The starting design was a 90-residue helical minibinder directed against a putative bacterial acetyltransferase.

Target sequence: MPSESASPSSLEFVRIEFQSDLYRQAIALRHAVLRQPLGLAFSSTQIAAEHDQLHFGMLGGNALLACVSVMLVSPQKAKIRQMAVDATLQGRGIGSDLVSRVELELKTMGVQCIELHAREVARRFYERLGYAVTGEPFTEVTLPHIKMTKTIVTC

Starting binder sequence: GEREMLEEMRRKFGTLEGVMANPEVSDDDVAELARDLYRLIAKKLMDFSPEQRERIIEEMRKYMKPEHYEGMRQGLEEELRKEERERRRR

The two are predicted to dock like this:
Amino acid sequence: MPSESASPSSLEFVRIEFQSDLYRQAIALRHAVLRQPLGLAFSSTQIAAEHDQLHFGMLGGNALLACVSVMLVSPQKAKIRQMAVDATLQGRGIGSDLVSRVELELKTMGVQCIELHAREVARRFYERLGYAVTGEPFTEVTLPHIKMTKTIVTC
Amino acid sequence: GEREMLEEMRRKFGTLEGVMANPEVSDDDVAELARDLYRLIAKKLMDFSPEQRERIIEEMRKYMKPEHYEGMRQGLEEELRKEERERRRR
Repeated sequence: MPSESASPSSLEFVRIEFQSDLYRQAIALRHAVLRQPLGLAFSSTQIAAEHDQLHFGMLGGNALLACVSVMLVSPQKAKIRQMAVDATLQGRGIGSDLVSRVELELKTMGVQCIELHAREVARRFYERLGYAVTGEPFTEVTLPHIKMTKTIVTC
Repeated sequence: GEREMLEEMRRKFGTLEGVMANPEVSDDDVAELARDLYRLIAKKLMDFSPEQRERIIEEMRKYMKPEHYEGMRQGLEEELRKEERERRRR
């Protein structure tokens, strides 16, 4: 009989409902990782804008250790938008595992293509996950960005 | 003063550069953080004269990669223009 879930080394993939207790944990995680070091906070407008996105995460026991948001661009196309991994767990493949788990979930929902925008420093990270550069570079907020896509249909 | 403002900017923009280098942070997050940081710093810079602001911003060139510096400068100047308009409307 498998022992669930409570091991610190065993992470559970979950769907997070907007404004649920888990969603509040996701906001707290994103704040701790991204905003607090800069002296910034999320505004109520920024949070409210996420009401129609999909949210996913990785639980270790009762703690949310990583999260990501996804926008359905169309019934067949999704865009990965925001990701945060607990600071003590960064660089251990948790982010790539979360993305891979999201890809499987989106596939069950009928999504055929995932897109994202990447900085050049992140290009190899996403190439290892099977994403390919598509389209021309563009500039957003000081840096060149590239569009990357992955087709996730069955073989 | 100018020195304290410069030290805060060095610390915060140095942290932002570190976030920019992390492939596990999405581009949407980086863009949102950059815009919010520019706005925060621009609001603080409004406590300084235009000549003081220019000295502080120019000094940051010594502490940032050139491409990041140019983006910071453009972002801060845009936010400073917004702050000037808002204060004139009272």

The binder met the target mainly through helix 1, helix 2 and the loop between them. Helix 1 lay against target P37 and L38, while backbone groups in and near the loop hydrogen-bonded to target R119. Along helix 2, binder D27, D28, E32 and D36 formed salt bridges with a set of basic target residues (R119, K79, R81 and R35), and binder L33 rested on target L34, R35 and L38. All structures and binding effects described here, however plausible, were computed rather than measured.

Each trial mutated the best design so far, called the reference, and was compared with it.

## Trial 1: V25→W

Binder V25, in the loop, touched target L34 and made a backbone hydrogen bond to target R119. With V25→W, the binder was predicted to grip the target more loosely than the reference did. Tryptophan kept both contacts and reached target V33, but neighbouring binder S26 switched backbone partners, suggesting that the bulky ring displaced the loop.

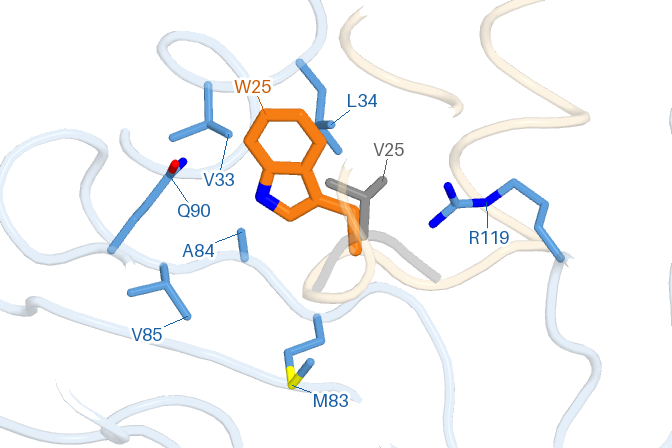
V25→W near target V33, L34 and R119, with the old side chain in gray, the new one in orange and target residues in blue. Dashes in these pictures mark polar contacts in a single prediction; the discussion ignores those that don't recur across predictions.

## Trial 2: L37→K

Binder L37, in helix 2, only grazed target L38 and L40. The L37→K variant was expected to bind far more weakly than the reference. Its position on the target could not be modelled reliably, so the new contacts were unknown. A charge beside two target leucines may have been costly.

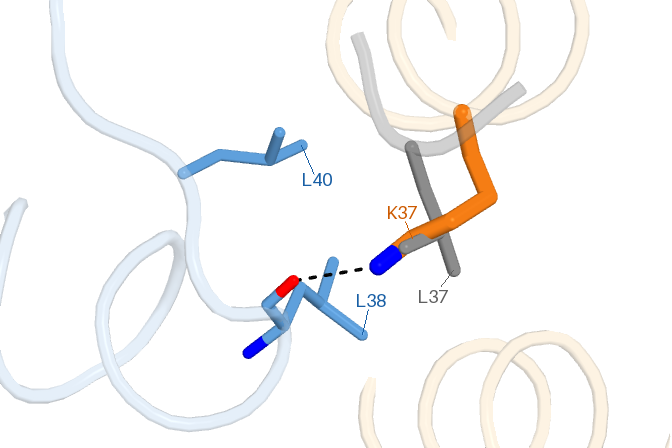
L37→K with target L38 and L40.

## Trial 3: D27→Y/V30→E

In helix 2, binder D27 formed a salt bridge with target R119 and hydrogen bonds to target H145 and nearby backbone, while binder V30 leaned on R119. For the binder carrying D27→Y/V30→E, the computed association was on par with the reference. Tyrosine lay against target R119 and A122, and glutamate took over the bond to H145, perhaps compensating for the lost aspartate. Neither mutation was kept.

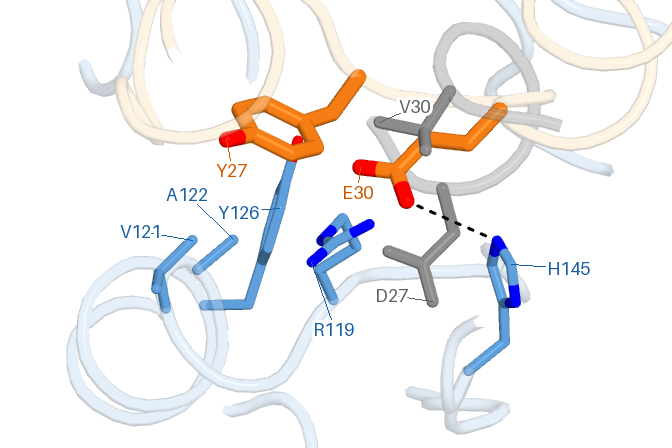
D27→Y/V30→E near target R119, A122 and H145, with the old binder laid onto the new pose.

## Trial 4: T15→I

Binder T15, in helix 1, rested against target P37 and L38. Judged against the reference, T15→I conferred improved predicted binding and was carried forward. Isoleucine touched the same residues, and this nonpolar patch probably suited a hydrocarbon side chain better than a hydroxyl group.

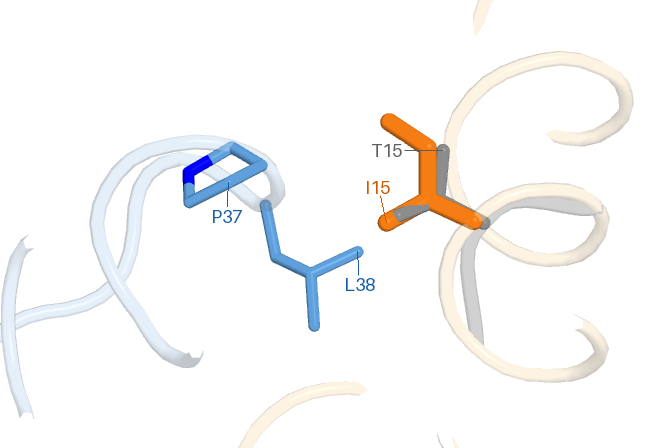
T15→I beside target P37 and L38.

## Trial 5: L33→M/A34→Y

In helix 2, binder L33 contacted target L34, R35 and L38, and binder A34 brushed target V141. Once L33→M/A34→Y was made, the modelled grip was looser than that of the reference. Methionine lost target R35, tyrosine reached target L143, and binder D27 lost hydrogen bonds to target R119 and H145. The larger ring may have disturbed that network, although neither mutation was tested alone.

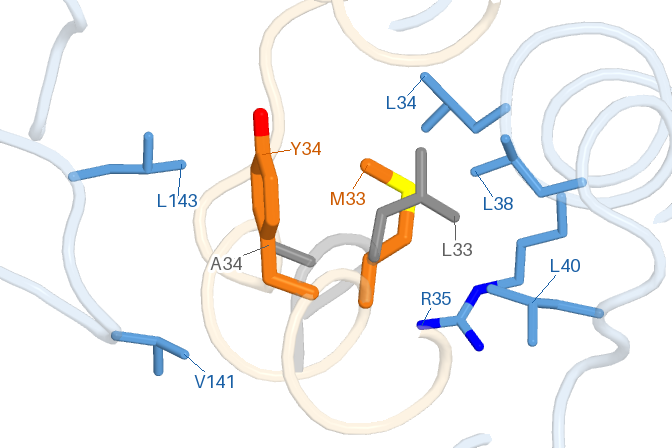
L33→M/A34→Y with target L34, L38, V141 and L143.

## Trial 6: L33→I

Here binder L33, seated on target L34, R35 and L38, was changed alone. The L33→I variant showed predicted binding on par with the reference and was not kept. Isoleucine held target L34 and R35 but lost L38, so a similarly sized nonpolar residue appeared sufficient.

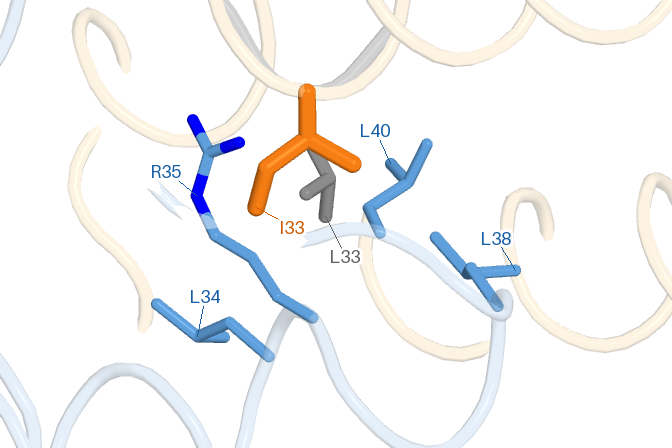
L33→I with target L34, R35 and L38.

## Trial 7: R11→A

Binder R11, in helix 1, made only glancing contact with target P37. With R11→A, the computed association roughly matched the reference, which stayed unchanged. Alanine had no persistent target contact, suggesting that the arginine had contributed little.

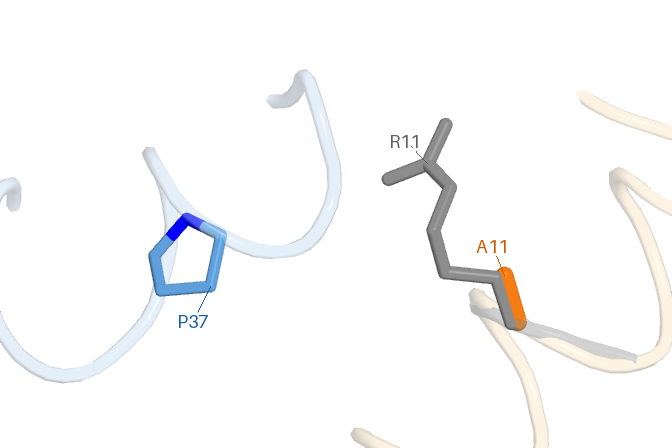
R11→A near target P37.

## Trial 8: R11→K/S26→E

Binder R11 skimmed target P37, while S26 in the binder loop hydrogen-bonded to the backbone of target R81 and touched target Q82. Relative to the reference, R11→K/S26→E conferred diminished predicted binding. Lysine made no lasting contact, and glutamate lay against target I80 and R81 without the hydrogen bond. Since position 11 had tolerated alanine, loss of the small serine was the likelier cause.

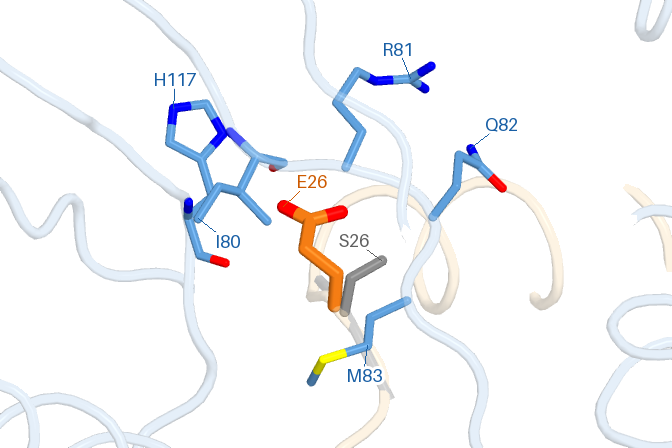
S26→E with target I80, R81 and Q82.

## Trial 9: E32→A/L40→N

In the reference, binder E32 formed a salt bridge with target R35 and a hydrogen bond to target Q82. Further along helix 2, binder L40 met target L40. With E32→A/L40→N, the binder was expected to hold the target more loosely. Alanine scarcely reached target R35, and asparagine placed a polar amide against the target leucine. Either change could have been responsible.

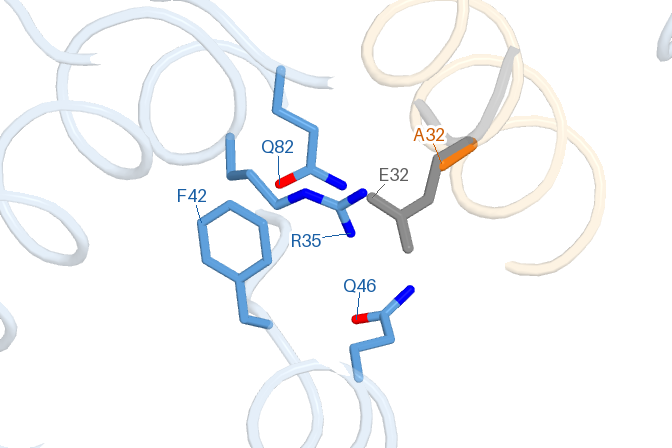
E32→A with target R35, Q46 and Q82.

## Trial 10: P23→L

Binder P23, in the loop, sat against target A122 and F125. The P23→L variant was predicted to bind far more weakly than the reference. Leucine touched target V121 and A122, and both it and binder E24 lost contact with target F125. The rigid proline had probably helped hold the loop in shape.

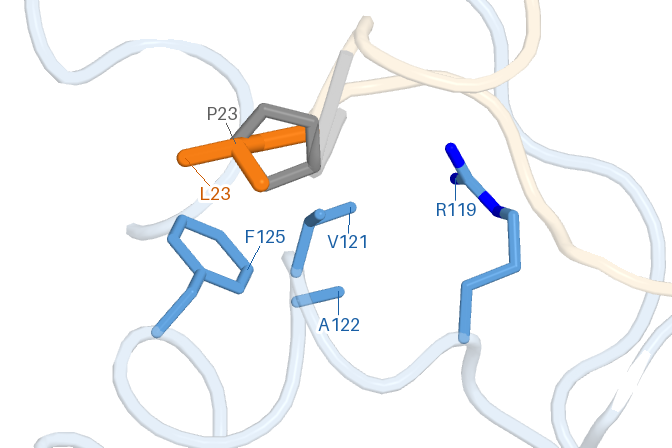
P23→L with target V121, A122 and F125.

## Trial 11: A31→V/L80→I

Binder A31, in helix 2, touched target E140 and V141, whereas binder L80, in helix 4, had no regular target contact. For the binder carrying A31→V/L80→I, the computed association was favored over the reference, and both mutations were retained. Valine kept the same partners and isoleucine remained outside the interface. Fuller packing against target V141 was a plausible explanation, but the two effects were not separated.

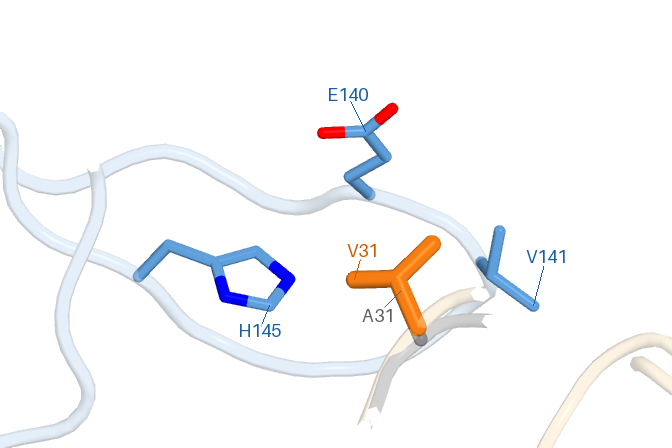
A31→V with target E140, V141 and H145.

## Trial 12: K65→P

Binder K65 lay in a later loop, without sustained target contact. Judged against the reference, K65→P conferred essentially no change in modelled binding and was not kept. Proline did not engage the target either, consistent with a position of little importance to the interface.

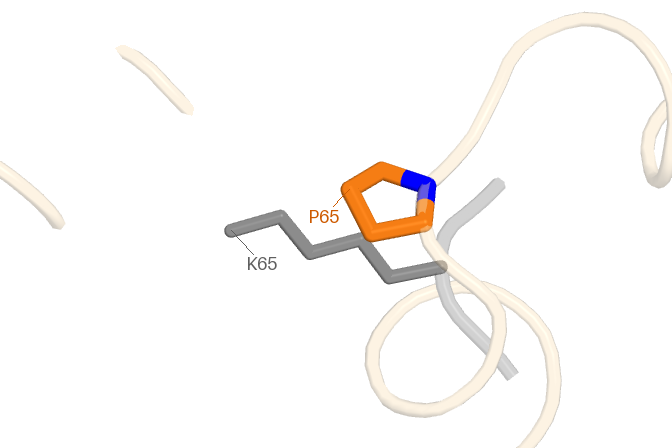
K65→P, with no target residue close enough to be drawn.

## Trial 13: V25→E

Binder V25 still rested on target L34, with its backbone bonded to target R119. Once V25→E was made, the predicted grip was far looser than that of the reference. Glutamate kept these contacts and added a hydrogen bond to target Q90, but binder D29 lost its bond to target M83, and binder E32 lost its links to target R35 and Q82. As with tryptophan, a larger side chain seemed to disturb its surroundings, here perhaps with the added cost of burying a charge.

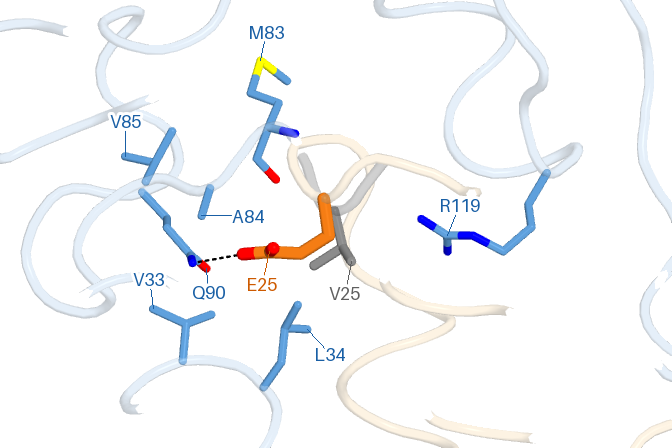
V25→E with target L34, M83, Q90 and R119.

## Trial 14: V19→Y

Binder V19, in helix 1, lay just within reach of target L34 and R119. The V19→Y variant showed far stronger predicted binding and became the reference. Tyrosine settled against target L34 and L38 and hydrogen-bonded to the backbone of target V33 and L34, while its own backbone bonded to target R119. Elsewhere, binder R35 gained a salt bridge with target E140. The ring probably filled underused nonpolar space, with its hydroxyl anchoring the tip.

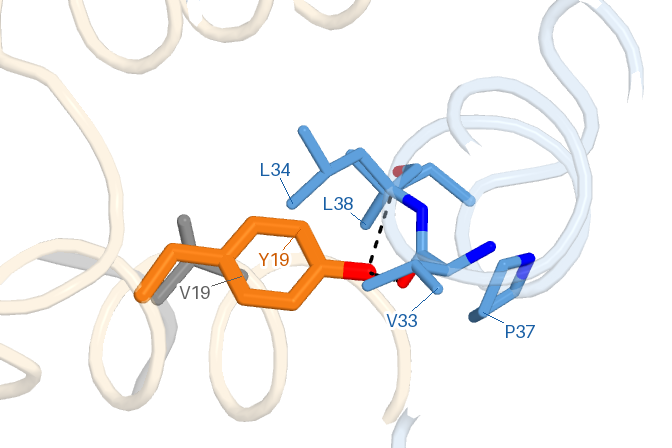
V19→Y with target V33, L34, P37 and L38.

## Trial 15: E32→R

Binder E32 paired with target R35 and hydrogen-bonded to target Q82. With E32→R, the computed association was disfavored relative to the reference. Arginine lost both interactions and lay against target Q46. Together with the earlier alanine-containing variant, this suggested that target R35 was best served by an acidic partner here.

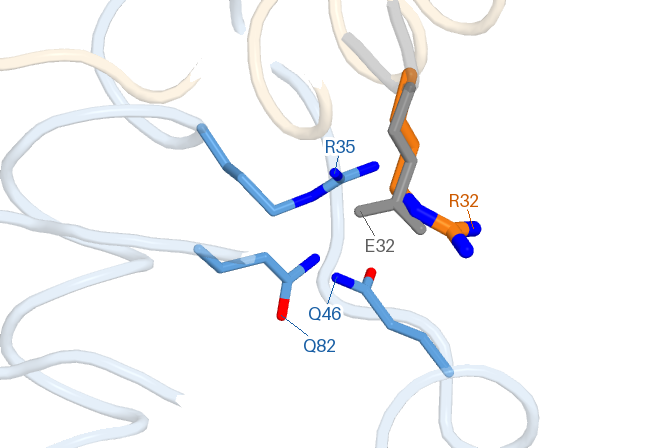
E32→R with target R35, Q46 and Q82.

## Trial 16: Y19→W/D28→Y

Binder Y19 touched target L34 and L38 and bonded to the adjacent target backbone, while binder D28, in helix 2, formed salt bridges with target K79 and R81. Against the reference, Y19→W/D28→Y conferred diminished predicted binding. Tryptophan lost target L38 and the hydrogen bonds to target V33 and L34. The new tyrosine touched target K79 and R81 without charge pairing and hydrogen-bonded to target H117. Losses at either position could have explained the result.

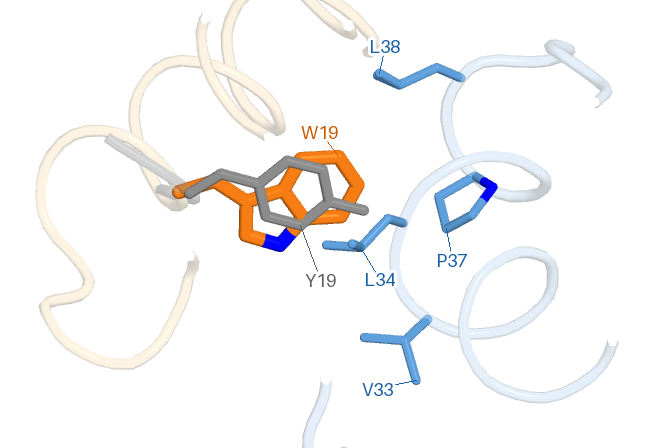
Y19→W with target V33, L34 and L38.

## Trial 17: K12→Q

Binder K12, in helix 1, leaned on target L38 and hydrogen-bonded to its backbone. With K12→Q, the binder was expected to grip about as tightly as the reference, which was retained. Glutamine preserved only the hydrogen bond, so the charge and extra packing appeared dispensable.

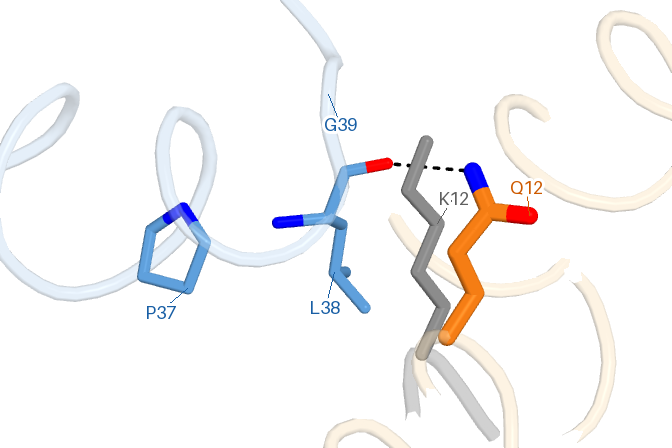
K12→Q with target P37, L38 and G39.

## Trial 18: A21→M/D29→N

Binder A21, ending helix 1, lightly touched target R119 and V121. Binder D29, in helix 2, contacted target L34 and hydrogen-bonded to target Q82 and the backbone of target M83. The A21→M/D29→N variant showed weaker modelled binding than the reference. Methionine met target V121, asparagine lost the Q82 hydrogen bond, and binder D28 lost its salt bridge with target K79. A loosened polar network was a likely cause, though it could not be assigned to one mutation.

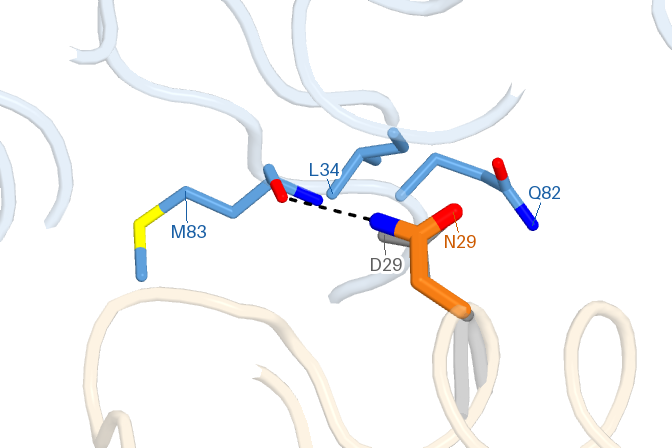
D29→N with target L34, Q82 and M83.

## The resulting design

The best design came from trial 14 and carried T15→I/V19→Y/A31→V/L80→I. It was predicted to bind far better than the starting design, and its interface was modelled with confidence.

Final binder sequence: GEREMLEEMRRKFGILEGYMANPEVSDDDVVELARDLYRLIAKKLMDFSPEQRERIIEEMRKYMKPEHYEGMRQGLEEEIRKEERERRRR

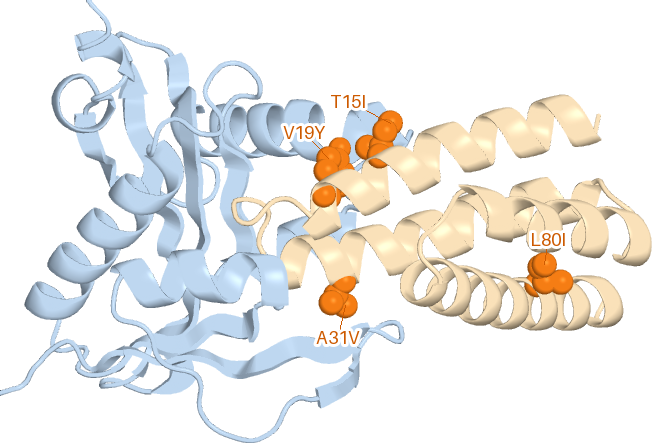
The whole final complex, with the target in pale blue, the binder in pale orange and the side chains that differ from the start as orange spheres.

The predictions favored nonpolar cover for target L34, P37 and L38, supplied by isoleucine at binder position 15, leucine or isoleucine at 33 and, above all, tyrosine at 19, which also hydrogen-bonded to the target backbone. Valine at binder position 31, facing target V141, was favored too, although it was tested only alongside L80→I.

In the binder loop, the predictions favored a rigid P23, a compact nonpolar V25 and probably a small hydrogen-bonding S26. Along binder helix 2 they favored acidic side chains: E32 opposite target R35 and, on the weaker evidence of paired mutations, D28 opposite target K79 and R81 and D29 beside target Q82. Binder positions 11, 12 and 65 tolerated the single mutations tried, as did 27 and 30 when changed together.

On these predictions, the changes to avoid were replacing the loop proline with leucine, introducing bulk or charge at binder position 25, reversing the charge at 32, and placing lysine at 37 beside the target leucines.